# Side-chain edits in a nanobody against an Amycolatopsis sugar ABC transporter substrate-binding protein

Target sequence: MLQAQGPTFLPLTADAAARIGASTVLSRAAEADETANACWTSLLAGCSSAARWGLDTRLRRLSEATSVYVGTRWWFSEGSAHRRRVANAQTCIEEAVTEGDGQEFAKAFMGYDHAMACAVVAAGQGHDRHRRS

Starting nanobody (VHH) sequence: QVQLVESGGGLVRTGGSLRLSCAASGSVSRIYSMKWYRQAPGLQREWIATILSGGLRIYASSVEGRFTGSRENEETVYLYLNNLEPEDTAVYYCEVRLFGERQTYWGQGTQVTVSS

The predicted pose of the binder on its target:
Amino acid sequence: MLQAQGPTFLPLTADAAARIGASTVLSRAAEADETANACWTSLLAGCSSAARWGLDTRLRRLSEATSVYVGTRWWFSEGSAHRRRVANAQTCIEEAVTEGDGQEFAKAFMGYDHAMACAVVAAGQGHDRHRRS
Amino acid sequence: QVQLVESGGGLVRTGGSLRLSCAASGSVSRIYSMKWYRQAPGLQREWIATILSGGLRIYASSVEGRFTGSRENEETVYLYLNNLEPEDTAVYYCEVRLFGERQTYWGQGTQVTVSS
């Protein structure tokens, strides 16, 4: 059975944040997802505008919320591989916007969502380790 | 184009163990996420596990510590059910989403029945 989900660009991040109780991350992911949908629609319509609908601001707020949730120390030490994957994926999103490539935008966002979700889950597993001892 | 087949269900006694599998067939790209759900008669489908890259897993509190998800390869995921209780009786489903695609795929389900 094939089932189309509604358009979302951060479904893994939002779902992971909700399940582990990272409420600020969830809120920022929802805001970024809404803006990503608007940007993507503009790119697919062939608009050559920057189509940046405040997306860079929304991704920055999501990164900031994630940094607060996971802890800055972790983000720049044990979590640095995750942080770098997120940053690299964000670069791919920005390149797709610059080139006006809606297909590449969607692909890059999927990589971003996966990287961000993994970061949130990895940090949550660290918190659970302390609680379980 | 992608077909999912769950298997490994069956009848076990309380305290028993089972291994469920979810095998994807067809032309598959890399798996973006794989989730396990279950549905007992008369109840809503309940999320129980999410399996991501690098050994990362999230479990529902009702199964945490007893169930373990693992990924055999790009096409097959397992769910190990340990210390089973009668309330674990349900049809178990896997849901897969692939990189490069927006839709999700569901299997037909496999029945798990735990007797006292």

The site is largely helical, and residues are numbered sequentially along each chain. In the binder's CDR1, Tyr32 rests against target Leu12, Met110 and His114 and hydrogen-bonds to Asp113, while binder Lys35 forms a salt bridge with target Asp15. CDR2 covers target Ala117, Cys118, Val121 and Ala122, and CDR3 reaches target Met110, His114 and Trp40.

However plausible they seem, all structures and binding effects here are computed, not measured. Each mutant is compared with the baseline, the best design up to that point. Edited residues always belong to the binder.

## 1. Arg57 to Gln, Tyr105 to Trp

Given these edits, the mutant is expected to fall far short of the baseline in binding. Arg57 in CDR2 makes a backbone hydrogen bond with target Gln125, whereas Tyr105 in CDR3 has no stable contact. The mutant cannot be placed reliably, so the cause is unresolved.

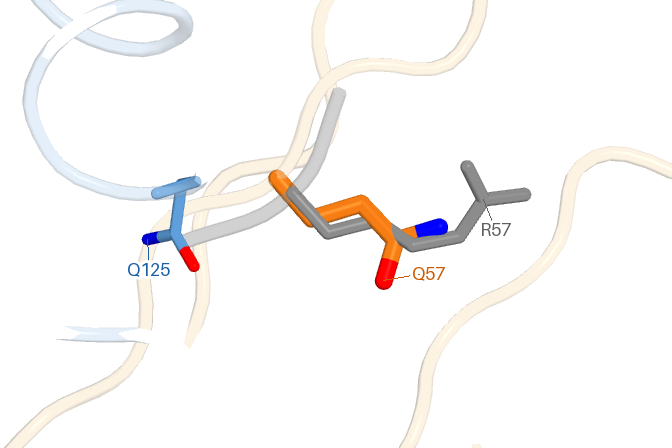
Arg57 to Gln near target Gln125, with the old side chain gray, the new one orange and target residues blue. These views use one predicted model apiece and draw its polar contacts as dashes; the description keeps to bonds found in a majority of the models.

## 2. Phe99 to Leu, Tyr105 to Ala

The predicted effect on affinity is strongly detrimental. Phe99 in CDR3 lies against target Met110 and His114, and no dependable pose emerges for the mutant. Leucine may replace the flat ring poorly, although truncating Tyr105 could also disturb the binder itself.

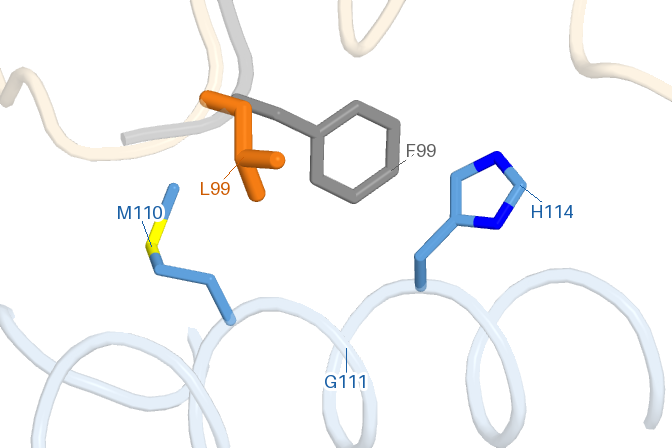
Phe99 to Leu with target Met110, Gly111 and His114.

## 3. Tyr59 to Ile, Arg102 to Phe

With these edits, modelled binding is up against the baseline. In CDR3, Arg102 contacts target Trp40, while its replacement meets target Ala106, a nonpolar surface that plausibly suits an uncharged ring. Neither residue at CDR2 position 59 makes a steady contact. Binder Ser53 loses its hydrogen bond to target His114, and binder Arg97 leaves target Met110, so the contacts explain the gain only partly. Both edits are carried forward.

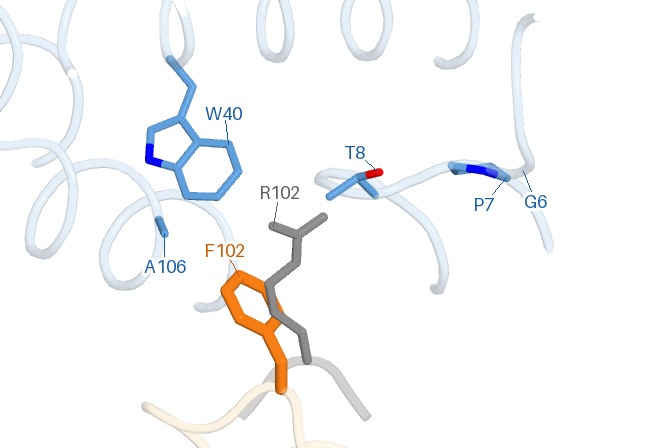
Arg102 to Phe with target Thr8, Trp40 and Ala106.

## 4. Ser53 to Met, Phe99 to Met

Predicted affinity after these edits is greatly reduced. Met99 only grazes target Met110 and Gly111, in place of the ring's packing on Met110 and His114. In CDR2, Met53 is as marginal a contact as the serine, and binder Tyr32 also loses its packing on target His114. A flexible chain at 99 may support this area less well than a ring.

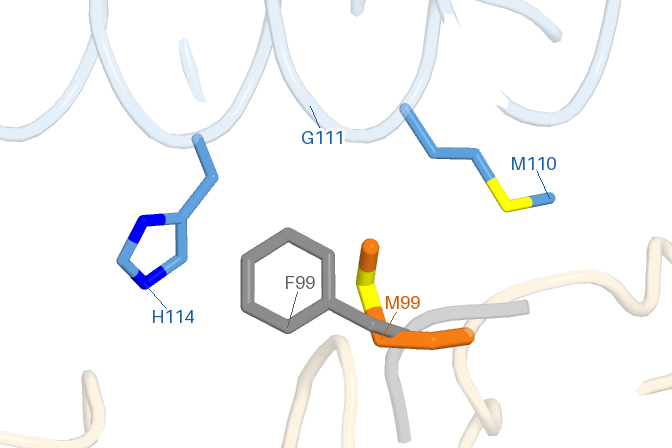
Phe99 to Met with target Met110, Gly111 and His114.

## 5. Gly54 to Leu, Phe99 to Tyr

This mutant is expected to surpass the baseline in binding. Tyr99 keeps target Met110 and trades His114 for Gly111, whose lack of a side chain can let a ring lie close to the helix. In CDR2, Leu54 brushes target His82 and Arg85, where glycine had no lasting contact. Binder Leu52 gains target His114, and binder Phe102 gains target Thr8. The benefit may be spread across these changes, and both edits join the baseline.

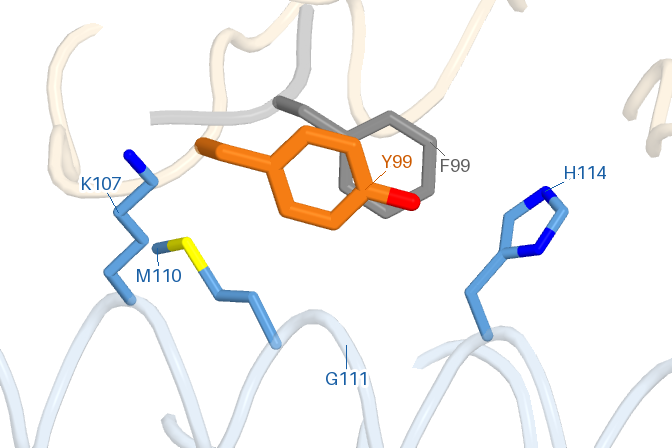
Phe99 to Tyr with target Lys107, Met110, Gly111 and His114.

## 6. Tyr32 to Lys, Leu56 to Ile

The computed effect on affinity is severely detrimental, and the mutant has no trustworthy pose. Lysine removes the ring that spans target Leu12, Met110, Asp113 and His114. Isoleucine branches closer to the backbone than Leu56, which may spoil the CDR2 fit against target Cys118, Val121 and Ala122. Either could be responsible.

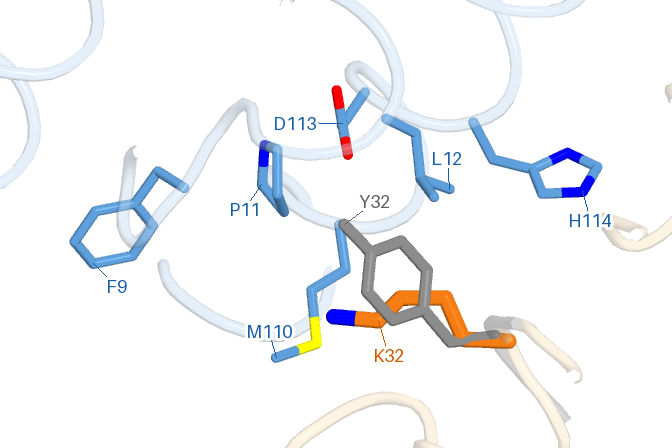
Tyr32 to Lys with target Leu12, Met110, Asp113 and His114, the mutant laid onto the earlier design's pose.

## 7. Leu54 to Met, Glu101 to Met

Predicted binding is down relative to the baseline. Met54 settles against target His82, Arg85 and Cys118, a fuller contact than leucine makes. CDR3 position 101 only skims target Met110 before and after. The contacts do not explain the decline, and added packing evidently does not guarantee a better prediction.

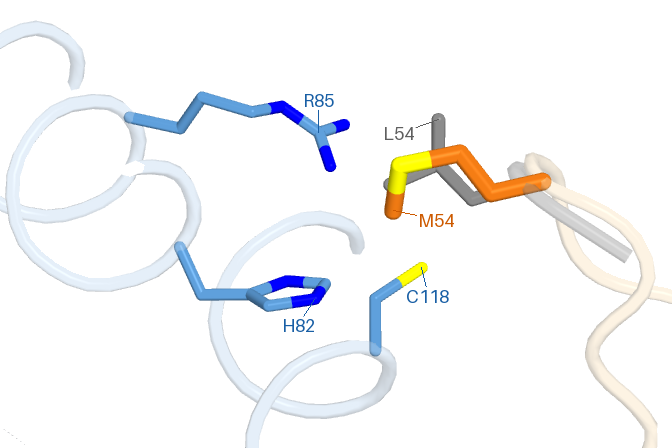
Leu54 to Met with target His82, Arg85 and Cys118.

## 8. Tyr32 to Met, Leu98 to Met

Modelled affinity is much reduced. Met32 retains target Met110 and His114 and makes a backbone hydrogen bond with the latter, but gives up Leu12 and Asp113. CDR3 position 98 remains at the fringe of target Met110. Binder Leu52 also loses target His114, and binder Tyr99 loses target Met110. Methionine probably supplies too little of tyrosine's breadth, and it has no hydroxyl to offer the aspartate.

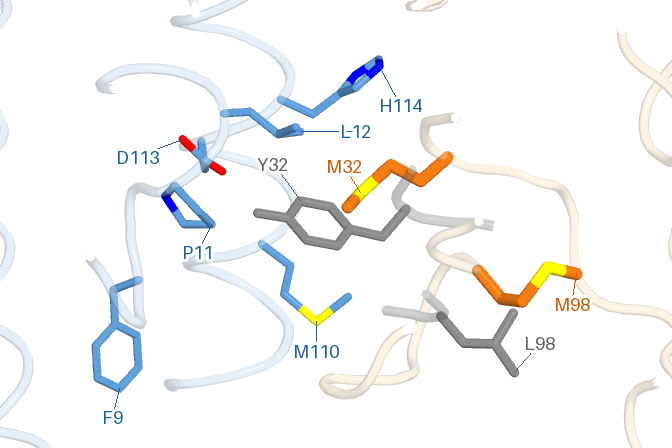
Tyr32 to Met and Leu98 to Met with target Leu12, Met110, Asp113 and His114.

## 9. Tyr99 to Val, Phe102 to Tyr

Given these edits, binding is expected to fall well below the baseline. Val99 contacts target Lys107 instead of Met110 and Gly111. In the baseline, Phe102 now nestles among target Thr8, Phe9, Trp40, Ala106 and Met110, but Tyr102 keeps only Thr8. A hydroxyl may be unwelcome in this mostly nonpolar cluster, though the valine could also displace the loop. The salt bridge from binder Lys35 to target Asp15 disappears too.

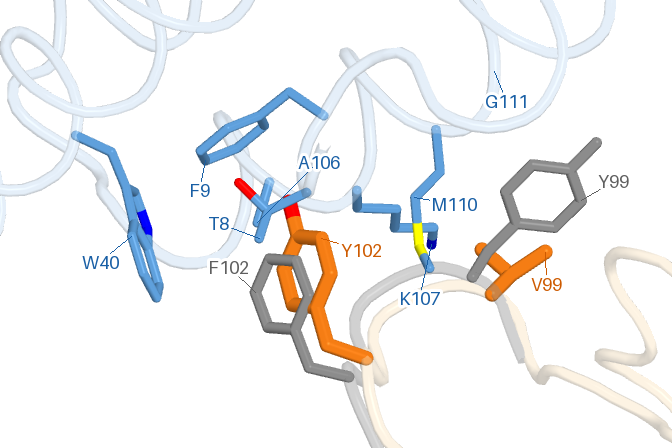
Phe102 to Tyr and Tyr99 to Val with target Thr8, Phe9, Trp40, Lys107 and Met110.

## 10. Ser33 to Ile, Ile58 to Met

The predicted effect on affinity is beneficial. In CDR1, Ile33 keeps the serine's contact with target Leu12 while presenting more hydrocarbon. In CDR2, Met58 preserves the isoleucine's contacts with target Ala16, Arg19 and Val121 and extends to Asp15. Binder Leu52 gains target Leu12 and releases Ala117. Better coverage of the Leu12 helix is a likely explanation, and both edits are kept.

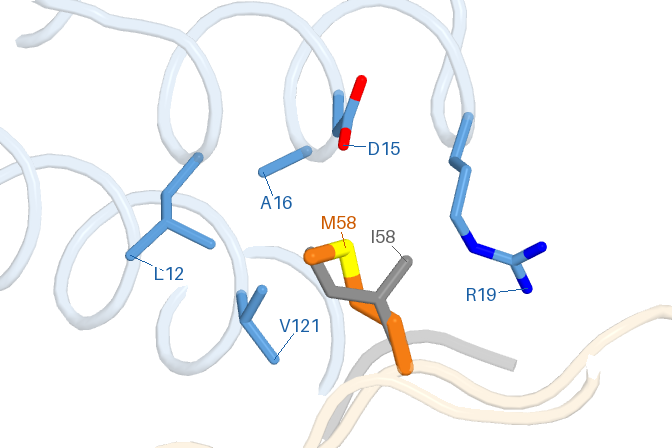
Ile58 to Met with target Leu12, Asp15, Ala16, Arg19 and Val121.

## 11. Tyr32 to Gly, Phe102 to His

Computed binding is sharply down against the baseline. Gly32 retains only a backbone hydrogen bond with target His114, and the more polar His102 leaves most of the nonpolar cluster to lie against target Gln5 and Thr8. The pose shifts, breaking binder Ser53's hydrogen bonds to target His114 and bringing binder Lys35 near the like-charged target Arg19. Two anchors seem to be weakened at once.

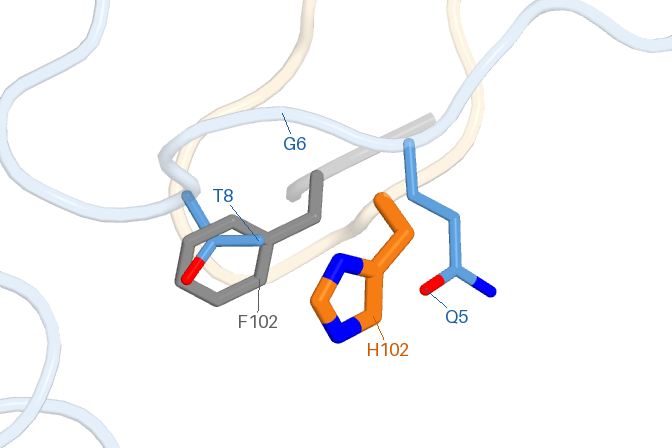
Phe102 to His with target Gln5, Gly6 and Thr8, the old binder laid onto the new pose.

## 12. Ile59 to Gly, Phe102 to Gly

Expected affinity is greatly reduced, and the mutant's placement is uncertain. In the baseline, Ile59 makes a backbone hydrogen bond with target Arg19. Glycine could in principle keep that bond but may loosen the backbone, while Gly102 removes the whole ring from beside target Phe9 and Trp40.

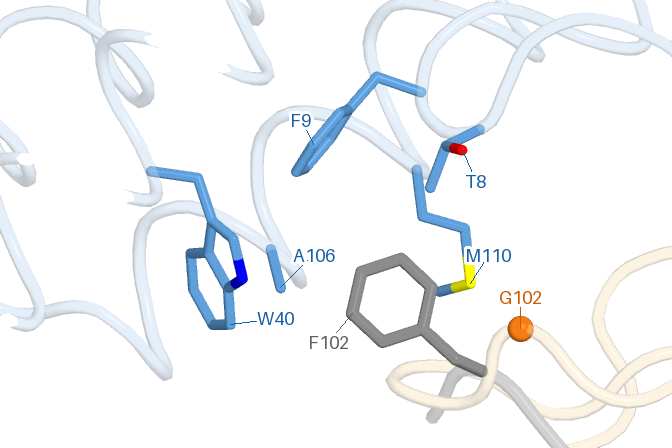
Phe102 to Gly with target Thr8, Phe9, Trp40, Ala106 and Met110.

## 13. Tyr32 to Ser, Tyr99 to Glu

This mutant is expected to bind far more weakly than the baseline. Ser32 scarcely reaches target His114, and Glu99 makes no persistent contact. Binder Arg97 regains target Met110, but a short polar residue and an acid apparently cannot replace the two rings around that methionine.

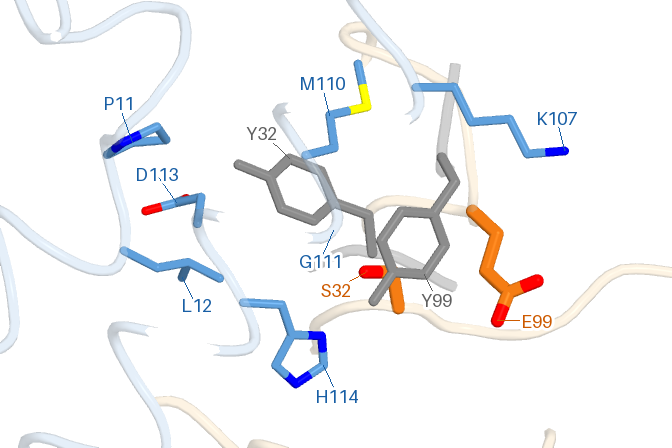
Tyr32 to Ser and Tyr99 to Glu with target Met110, Gly111, Asp113 and His114.

## 14. Tyr32 to Leu, Glu101 to Leu

The modelled effect on affinity is strongly detrimental. Leu32 holds target Met110 and His114 but loses Leu12, Asp113 and the tyrosine's hydrogen bonds, while position 101 stays peripheral. Binder Tyr99 comes away from target Met110 and Gly111. New contacts from binder Arg97 to target Thr8 and Met110 do not compensate. As with methionine, hydrophobicity alone appears insufficient at position 32.

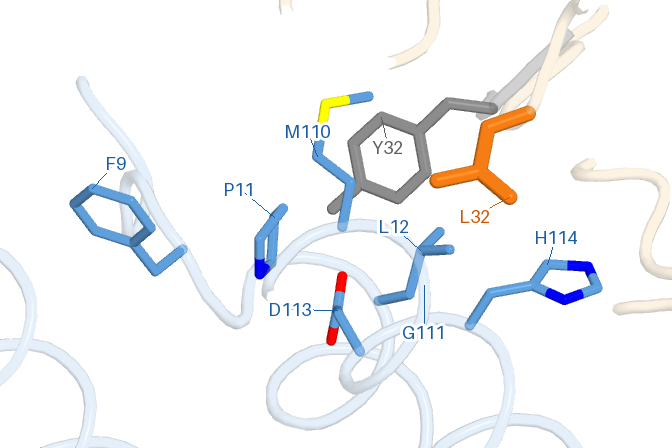
Tyr32 to Leu with target Leu12, Met110, Asp113 and His114.

## 15. Tyr32 to Ser, Ile33 to Pro

Predicted binding is far down on the baseline. Ser32 keeps none of the tyrosine's contacts, although Pro33 retains target Leu12 and adds His114. The pose moves, and binder Tyr99 loses target Gly111. The missing ring is a likely cause, but proline may also reshape CDR1.

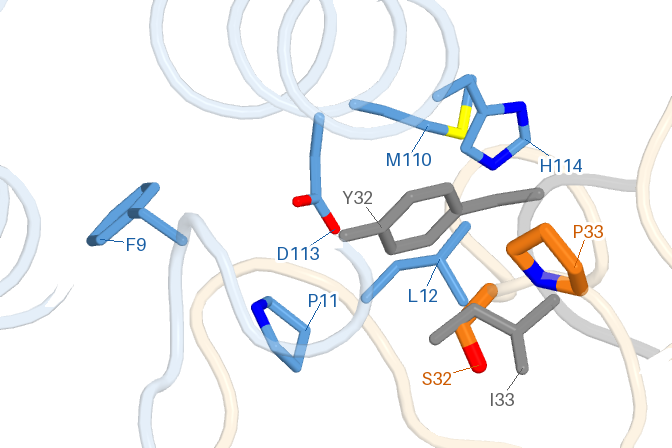
Tyr32 to Ser and Ile33 to Pro with target Leu12, Met110, Asp113 and His114.

## 16. Ser53 to Asp, Met58 to Val

Computed affinity is markedly reduced. Asp53 lies against target Leu12 and forfeits the serine's hydrogen bonds to His114, placing a charge beside a nonpolar residue. Val58 only grazes target Asp15 and seems too short to bridge Ala16, Arg19 and Val121. Backbone hydrogen bonds from binder Tyr32 to target His114 and binder Ile59 to target Arg19 are also lost.

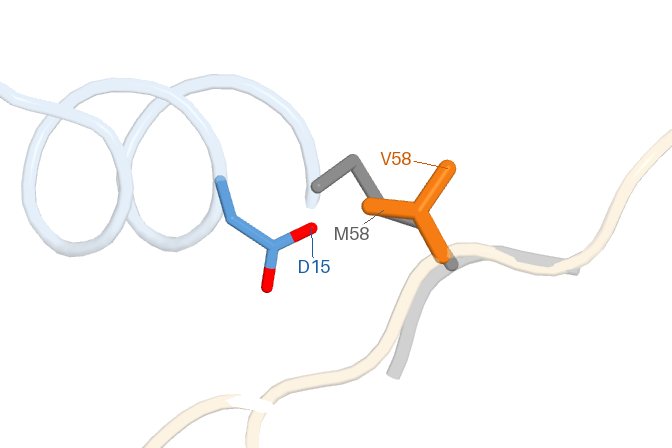
Met58 to Val with target Asp15, the old binder laid onto the new pose.

## The best design and what the target favors

Mutant 10 is the overall best, with a confidently modelled interface and far better predicted binding than the start. It carries Ile33, Leu54, Met58, Ile59, Tyr99 and Phe102.

Final sequence: QVQLVESGGGLVRTGGSLRLSCAASGSVSRIYIMKWYRQAPGLQREWIATILSLGLRMIASSVEGRFTGSRENEETVYLYLNNLEPEDTAVYYCEVRLYGEFQTYWGQGTQVTVSS

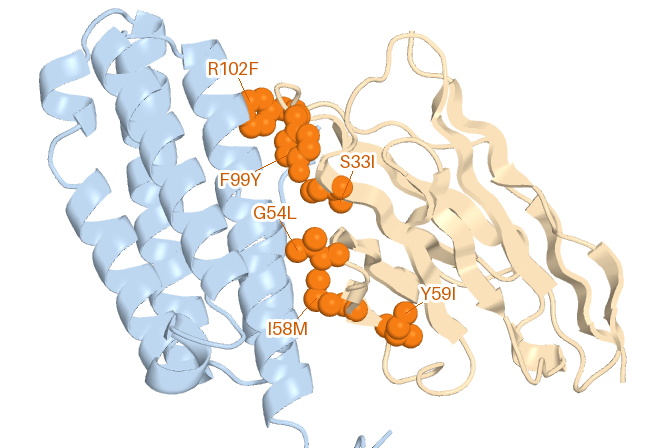
The final complex, with the target pale blue, the binder pale orange and side chains that differ from the start as orange spheres.

Because edits come in pairs, individual preferences are inferred. The predictions favor three binder rings around target Met110: Tyr32, which also hydrogen-bonds to target Asp113; an aromatic residue at 99, with tyrosine in the best design; and Phe102, beside target Phe9, Trp40 and Ala106.

They also favor nonpolar binder side chains at 33, 52, 56 and 58, covering target Leu12, Ala16, Cys118 and Val121, with enough length at 58 to span both helices. The polar contacts to preserve are binder Ser53 with target His114 and binder Lys35 with target Asp15.

The changes to avoid, on these predictions, are replacing Tyr32, putting a nonaromatic residue at 99, making 102 smaller or more polar, and shortening 58 while placing an acid at 53.